The target is a bacterial [ribosomal protein bS18]-alanine N-acetyltransferase, an enzyme that acetylates the N-terminus of a ribosomal protein. Its site combines a helical surface, which includes W3, W4 and W28, with a strand running from Y38 to V43 and a neighboring helix bearing I76, L79 and T83.

Target sequence: MRWWDIPAVHAIETSIFMTDPWSVEQFWSELSQPTRKYFVAAVGETIVGYAGSFVLSPEADVQTIGVAEDHQGQGIGALLLTTLIEQAIQAQAAQLILEVRSDNAAAIAMYQRFGFERISSRPNYYTPDVDALIMRLRPLVVVVGHD

The starting design is a 66-residue minibinder with three helices and a short strand that pairs with the target's strand.

Starting sequence: MEYELYDTENSGSPEDVQEVLRLIKLYVRKAGIGEGEAPEFMKQILAETKTVDEVRAALEAYIASQ

Predicted structure:
Amino acid sequence: MRWWDIPAVHAIETSIFMTDPWSVEQFWSELSQPTRKYFVAAVGETIVGYAGSFVLSPEADVQTIGVAEDHQGQGIGALLLTTLIEQAIQAQAAQLILEVRSDNAAAIAMYQRFGFERISSRPNYYTPDVDALIMRLRPLVVVVGHD
Amino acid sequence: MEYELYDTENSGSPEDVQEVLRLIKLYVRKAGIGEGEAPEFMKQILAETKTVDEVRAALEAYIASQ
């Protein structure tokens, strides 16, 4: 992700995160930090997804993953997650942690296929009956195919 | 399905991003731009810039036009 990608990335962010999308300023703040690594997925010149991580060995976190609504269900999220896992391995992280809405069954299923396991939750974090699930991949390996 | 992946390492290092943000903040103060107007100013300056030098040149041109 380059700073001139931020307008297109932010447009996707606001279209897919209804209640608390990141601001343009938050994306700039992320890119300004040496512990962050951000990627975009593009079809030709059109940005269709993005993801970013925090890595400070042995710690790593998924900061965000987003895919444009009309490109969902095509494996772009799995490609972006694989890229973040590979980056975290290269940076010698021991694990990768993420937070996900408890009502996001599609994302949870994808994380479980990668070997993420739920390790805790924050009850009613988003709304009543919608928790924040904390999921962890440890050991840090890619067990799902890249192709 | 083929996708291209881009990262920040070759064209937008954290140091370059920090310098761009520093320059924007400096020129917001020099031009007396209010906090509520700073996002639109930033968008205008960064519309077609891809290097720190291009950002600096765009900021200098803005000041010279005032």
């Amino acid at each position: 992700m380059r700073w001139w990608d931020i307008p297109a990335v932010h447009a996707i962010e606001t279209s897919i995160f209804m209640t608390d999308p990141w601001s343009v300023e938050q994306f700039w703040s992320e890119l300004s930090q040496p512990t962050r690594k951000y990627f975009v997925a593009a079809v030709g010149e059109t940005i269709v997804g993005y993801a970013g991580s925090f890595v400070l060995s042995p710690e790593a976190d998924v900061q965000t993953i987003g895919v444009a609504e009309d490109h969902q269900g095509q494996g772009i999220g799995a490609l972006l997650l694989t890229t973040l896992i590979e980056q975290a391995i290269q940076a010698q992280a021991a694990q990768l942690i993420l937070e996900v809405r408890s009502d996001n069954a599609a994302a949870i299923a994808m994380y479980q296929r990668f070997g993420f396991e739920r390790i805790s939750s924050r009850p009613n974090y988003y709304t009543p009956d919608v928790d924040a699930l904390i999921m962890r991949l440890r050991p840090l390996v890619v067990v799902v195919g890249h192709d | 399905m083929e996708y291209e992946l881009y990262d920040t390492e070759n064209s937008g290092s954290p140091e370059d991003v920090q310098e761009v943000l520093r320059l924007i903040k400096l020129y917001v103060r020099k031009a007396g731009i209010g906090e509520g107007e700073a996002p639109e100013f930033m968008k205008q300056i960064l519309a077609e810039t891809k290097t720190v030098d291009e950002v600096r040149a765009a900021l200098e041109a803005y000041i010279a036009s005032q």

Nothing here is measured in a lab: the structures and the effect of each substitution are computed predictions. Each candidate is compared with its parent sequence, the best design up to that point.

## Candidate 1: L5A and D16F

For the binder carrying L5A and D16F, predicted association is strongly disfavored relative to the parent sequence. Binder L5 rests against target A41, L79 and T83, while binder D16 only grazes target W3. The variant cannot be placed reliably. Alanine may leave a hydrophobic patch uncovered, or phenylalanine may crowd W3.

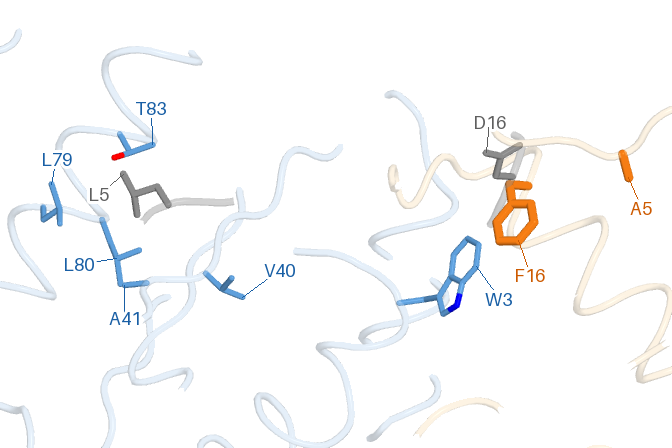
L5A and D16F laid onto the parent's pose near target W3, A41, L79 and T83, with old side chains gray, new ones orange and target residues blue. In every panel, a dashed line is a polar contact in that particular model; the text counts only contacts that most of the models share.

## Candidate 2: E4I and K50M

The E4I and K50M variant's modelled binding underperforms the parent sequence. Binder E4 makes a backbone hydrogen bond with target A42, and binder K50 lies against target W4. Both substitutions trade charge for hydrophobicity, but without a trustworthy pose the cause is unclear.

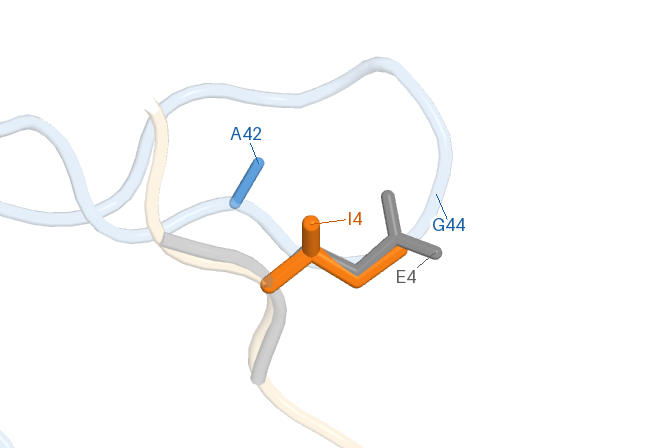
E4I beside target A42 and G44.

## Candidate 3: D7L and S11D

With D7L and S11D, the design is expected to bind about as strongly as the parent sequence. Binder D11 forms a salt bridge with target R2, which serine only brushed. However, binder positions 7 and 42 lose contact with target F39 and W28, respectively, and binder Y6 loses its backbone bond to target V40. The gain and losses may cancel, and neither substitution is kept.

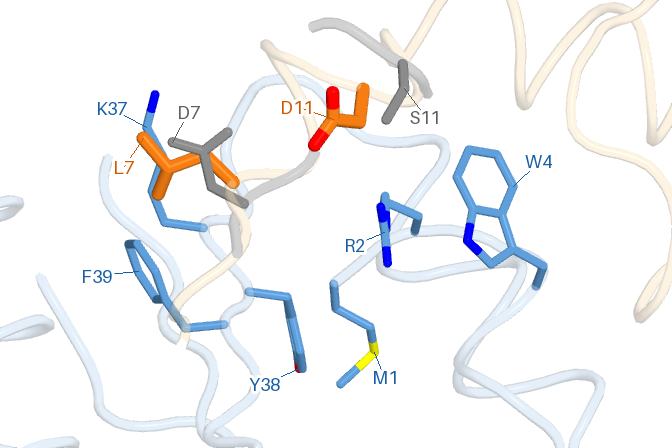
D7L and S11D near target R2, W4 and F39.

## Candidate 4: T51F

As a result of T51F, predicted affinity falls sharply. Binder T51 sits in a loop at the fringe of target W3, and the variant has no dependable pose. A bulky ring may not fit there, or the loop may need threonine to hold its shape.

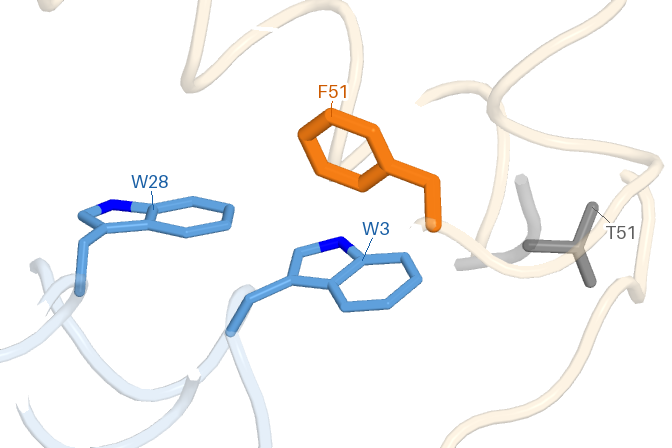
T51F laid onto the parent's pose beside target W3 and W28.

## Candidate 5: K50V and T51Y

Next to the parent sequence, the K50V and T51Y variant is predicted to bind far worse. These binder loop positions originally face target W4 and W3, but the new arrangement is uncertain. The result fits the idea that position 51 tolerates aromatic rings poorly, although K50V may contribute.

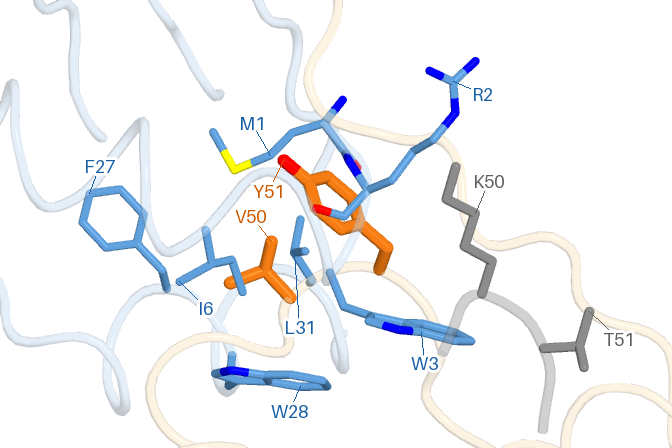
K50V and T51Y overlaid on the parent's pose near target R2, W3 and W28.

## Candidate 6: T8N

For the binder carrying T8N, computed association is favored over the parent sequence. Threonine in this binder loop sits against target M1, whereas asparagine lightly touches target M1, L31, K37 and Y38. Binder L5 also loses contact with target T83. These contacts do not explain the gain, though an amide may suit the nearby target backbone. T8N is carried forward.

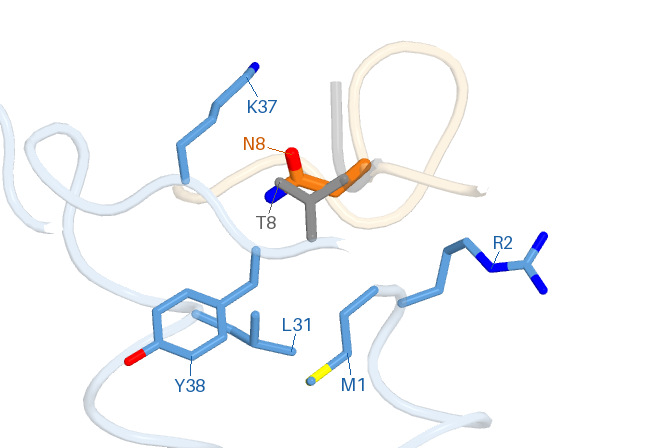
T8N among target M1, L31, K37 and Y38.

## Candidate 7: N8D

The N8D variant's predicted binding falls short of the parent sequence. Aspartate retains only a glancing contact with target K37, and binder Y6 comes off target R2. Aspartate resembles asparagine in shape, so the added charge or the missing hydrogen bond donor is the likely cost.

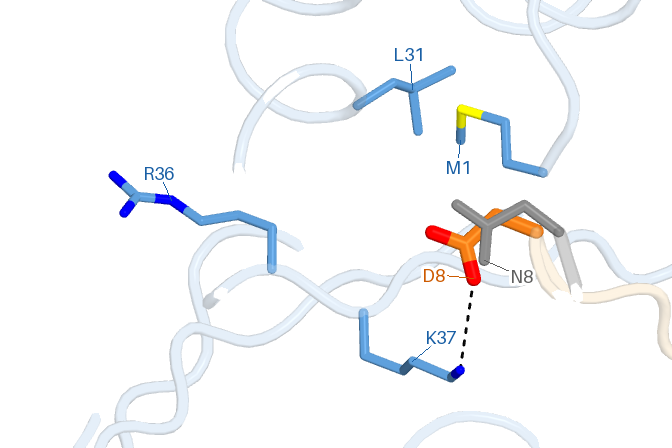
N8D near target M1, L31, R36 and K37.

## Candidate 8: E2L and E9W

With E2L and E9W, the design is expected to bind much less strongly than the parent sequence. Binder E2 hardly reaches target A42 and V43, but binder E9 forms a salt bridge with target K37. No reliable pose emerges for the variant. Losing that charge pair is a plausible cause, though neither substitution is tested alone.

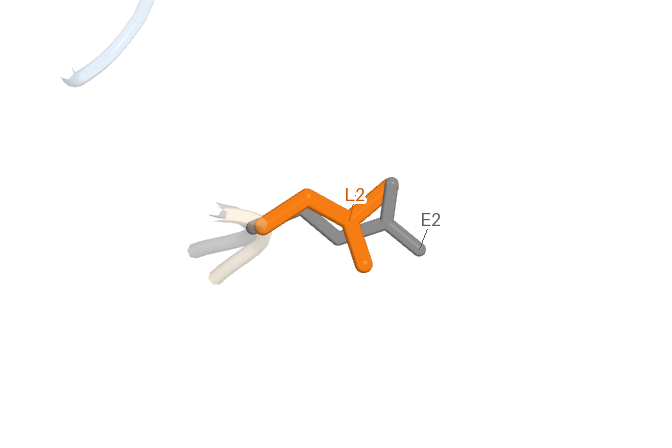
E2L, with no target residue close enough to draw.

## Candidate 9: N8P

As a result of N8P, modelled affinity decreases. Proline exchanges asparagine's light contacts for packing against target F39. Binder D7 loses its own contact with F39, while binder L5 regains target T83. Like aspartate, proline lacks a side-chain hydrogen bond donor, and it may also constrain the loop.

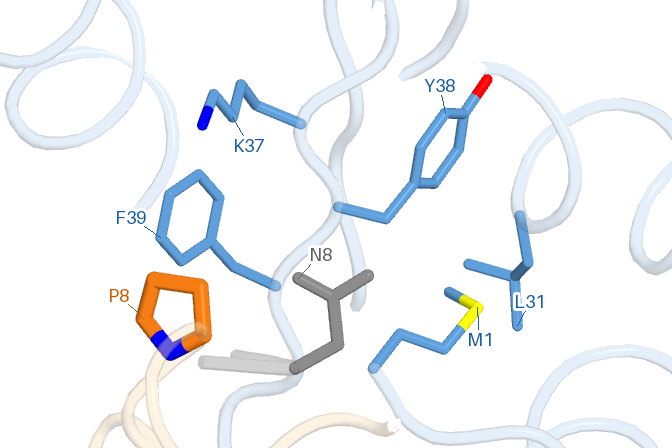
N8P beside target M1, Y38 and F39.

## Candidate 10: Y6W and V52A

Next to the parent sequence, the Y6W and V52A variant is predicted to bind much worse. Binder Y6 is central to the strand pairing, bonding to the backbone of target M1 and V40 and lying over V40 and A42. Binder V52, in the third helix, only skims target W3. The variant's placement is unresolved. The larger ring may disturb the pairing, or alanine may loosen the binder's fold.

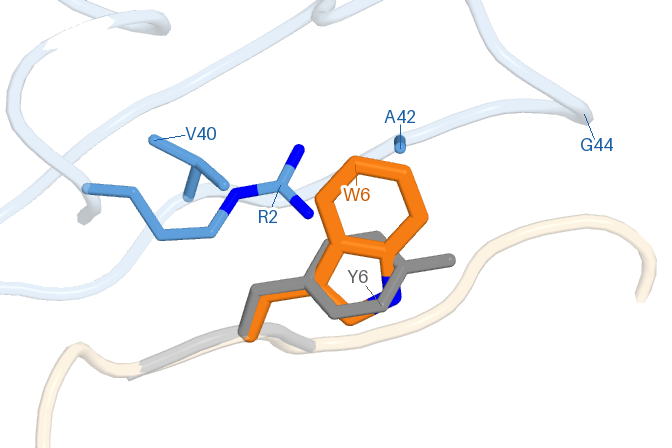
Y6W near target R2, V40 and A42.

## Candidate 11: L21Q

For the binder carrying L21Q, predicted association is on par with the parent sequence. Glutamine in the first helix lies against target W28 as leucine does, suggesting that this contact tolerates polarity. Elsewhere, binder N8 gains hydrogen bonds to the backbone of target R36 and Y38, while binder T49 loses its bond to target W3. The parent sequence stays.

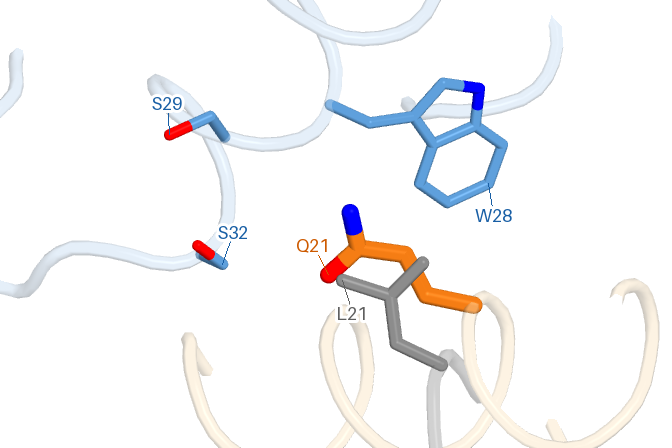
L21Q beside target W28, S29 and S32.

## Candidate 12: T49S

The T49S variant's computed binding outperforms the parent sequence. Serine preserves this loop's backbone hydrogen bond to target W3, which also gains a backbone bond from binder L46 and contact with binder V55. In exchange, binder Y6 loses its bond to target M1 and its contact with target A42, and binder M42 leaves target W28. Removing a methyl group may let the loop settle around W3. T49S is kept.

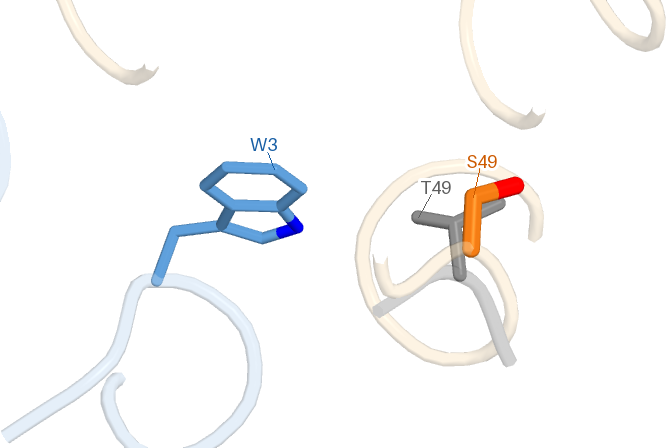
T49S next to target W3.

## Candidate 13: D7S and L46A

With D7S and L46A, the design is expected to bind more strongly than the parent sequence. Binder S7 still touches target F39 but lacks aspartate's backbone bond to target M1, while binder Y6 recovers its links to target M1 and A42. In the binder's second helix, A46 gives up leucine's contact with target W28 but keeps the backbone bond to target W3, which binder D16 now leans against. Smaller side chains may improve the seating, though their effects cannot be separated. Both are carried forward.

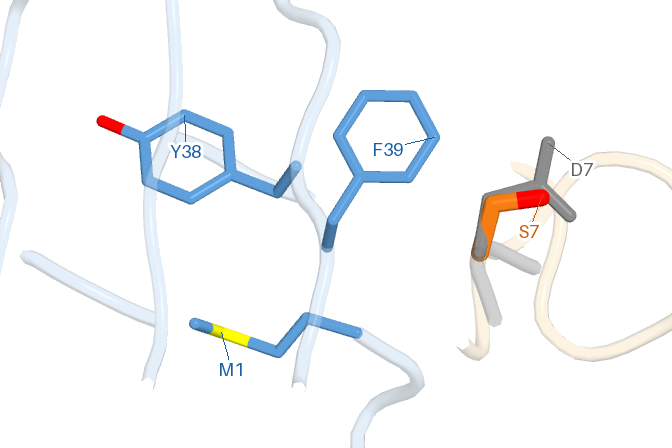
D7S near target M1, Y38 and F39.

## Candidate 14: E40K and A46F

After E40K and A46F, predicted affinity roughly holds. Binder position 40 loses a faint contact with target V24. Binder F46 reaches target W3, W4, P7 and W28 but drops the backbone bond to W3. Binder N8 gains hydrogen bonds to the target's backbone, while binder D16, K43 and A47 lose packing against target W3, W28 and P7, respectively. The ring seems to replace its neighbors' contacts, and the pair is not adopted.

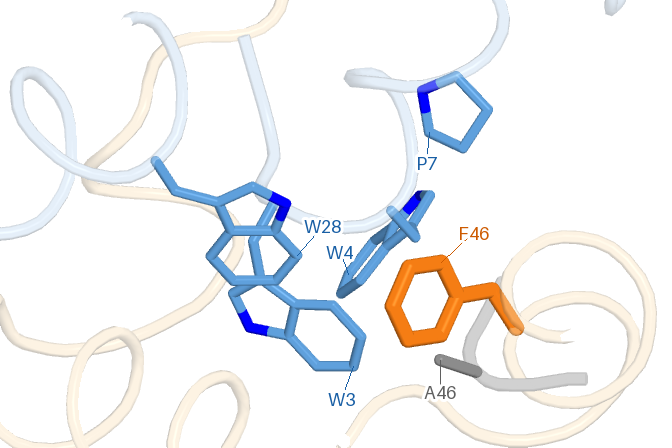
A46F among target W3, W4, P7 and W28, with the old binder laid onto the new pose.

## Candidate 15: A47V

Next to the parent sequence, the A47V variant is modelled to bind about equally well. Alanine in the second helix touches target P7, and valine extends to target W3 and W4 as well. The extra contact brings no clear benefit, so alanine stays.

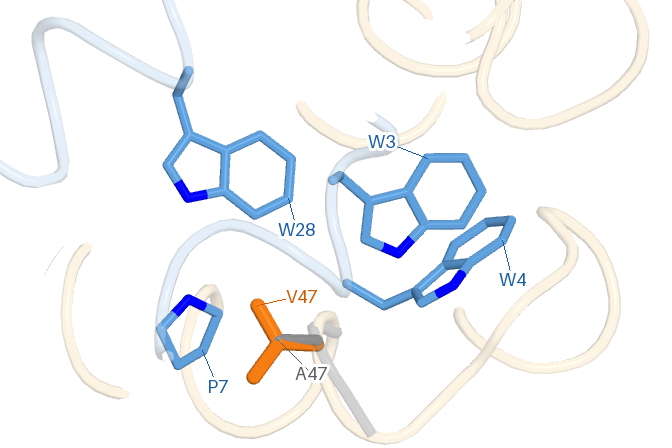
A47V near target W3, W4 and P7.

## Candidate 16: K50T

For the binder carrying K50T, computed association is level with the parent sequence. Both side chains rest on target W4, suggesting that this contact needs neither lysine's charge nor its length. The substitution is not kept.

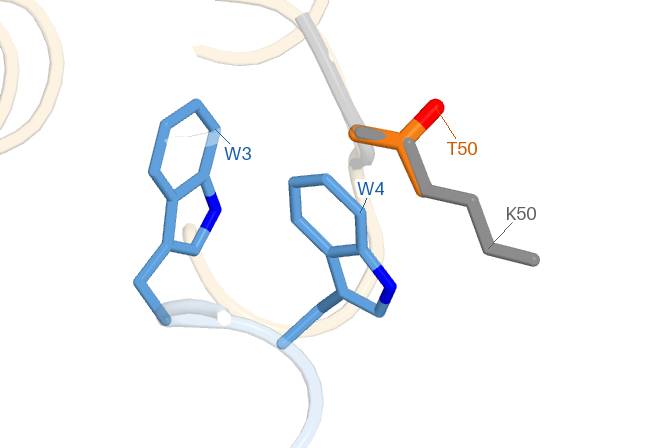
K50T beside target W3 and W4.

## Candidate 17: M1F and L21R

The M1F and L21R variant's predicted binding parallels the parent sequence. The binder's first residue loses contact with target V43. Binder R21 keeps leucine's contact with target W28, touches S29, and adds a salt bridge to E25 and a hydrogen bond to S32. These polar gains may be offset by shedding water, or by M1F. The parent sequence is unchanged.

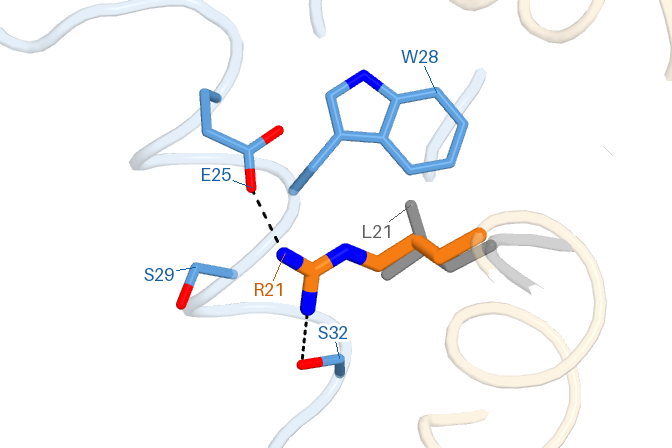
L21R among target E25, W28, S29 and S32.

## Candidate 18: S7L

As a result of S7L, predicted affinity drops steeply. Leucine sits against target F39 as serine does, and binder D16 loses contact with target W3. This hardly explains so large a fall. Leucine here is tolerated alongside S11D in candidate 3, so its effect may depend on the surrounding sequence.

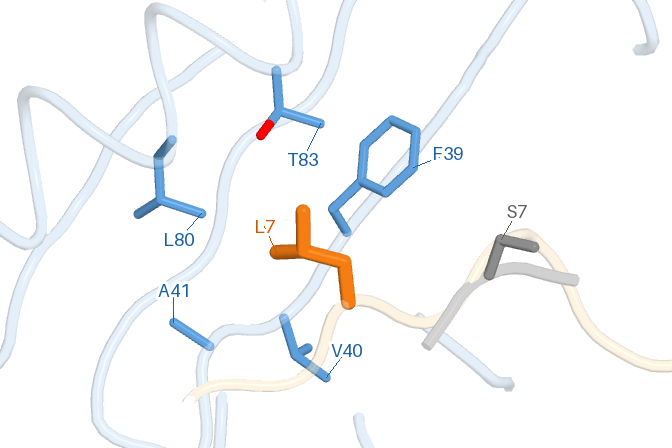
S7L near target F39, A41, L80 and T83, with the old binder laid onto the new pose.

## The final design

The best design is candidate 13, which carries D7S, T8N, L46A and T49S. It is predicted to bind far better than the starting design, with a confidently modelled interface.

Final sequence: MEYELYSNENSGSPEDVQEVLRLIKLYVRKAGIGEGEAPEFMKQIAAESKTVDEVRAALEAYIASQ

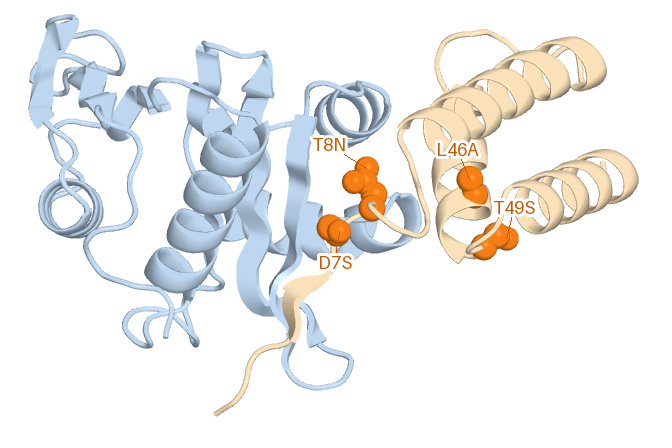
The final complex, with the target pale blue, the binder pale orange and side chains that differ from the start as orange spheres.

## What this target wants

The predictions favor a binder that pairs with the target's strand and surrounds its tryptophans. Binder E4 and Y6 supply the backbone pairing, while hydrophobic Y3 and L5 cover target A41, V43, I76 and L79. Binder V17, V20 and L21 provide aliphatic contacts to target W28, although position 21 also accepts long polar side chains, and binder K43 pairs with target E25. Target W3 meets binder D16, V20 and V55, plus backbone bonds from positions 46 and 49.

Around these anchors, the predictions favor modest side chains on the binder: asparagine at 8, serine at 49, and serine at 7 together with alanine at 46. They disfavor aromatic rings at 51, aspartate or proline at 8, and leucine at 7 in the final sequence. Keeping binder L5, Y6 and E9 looks prudent, though that evidence comes from paired substitutions. Larger side chains at 21, 46 and 47 add contacts, but the candidates carrying them show no gain in predicted binding.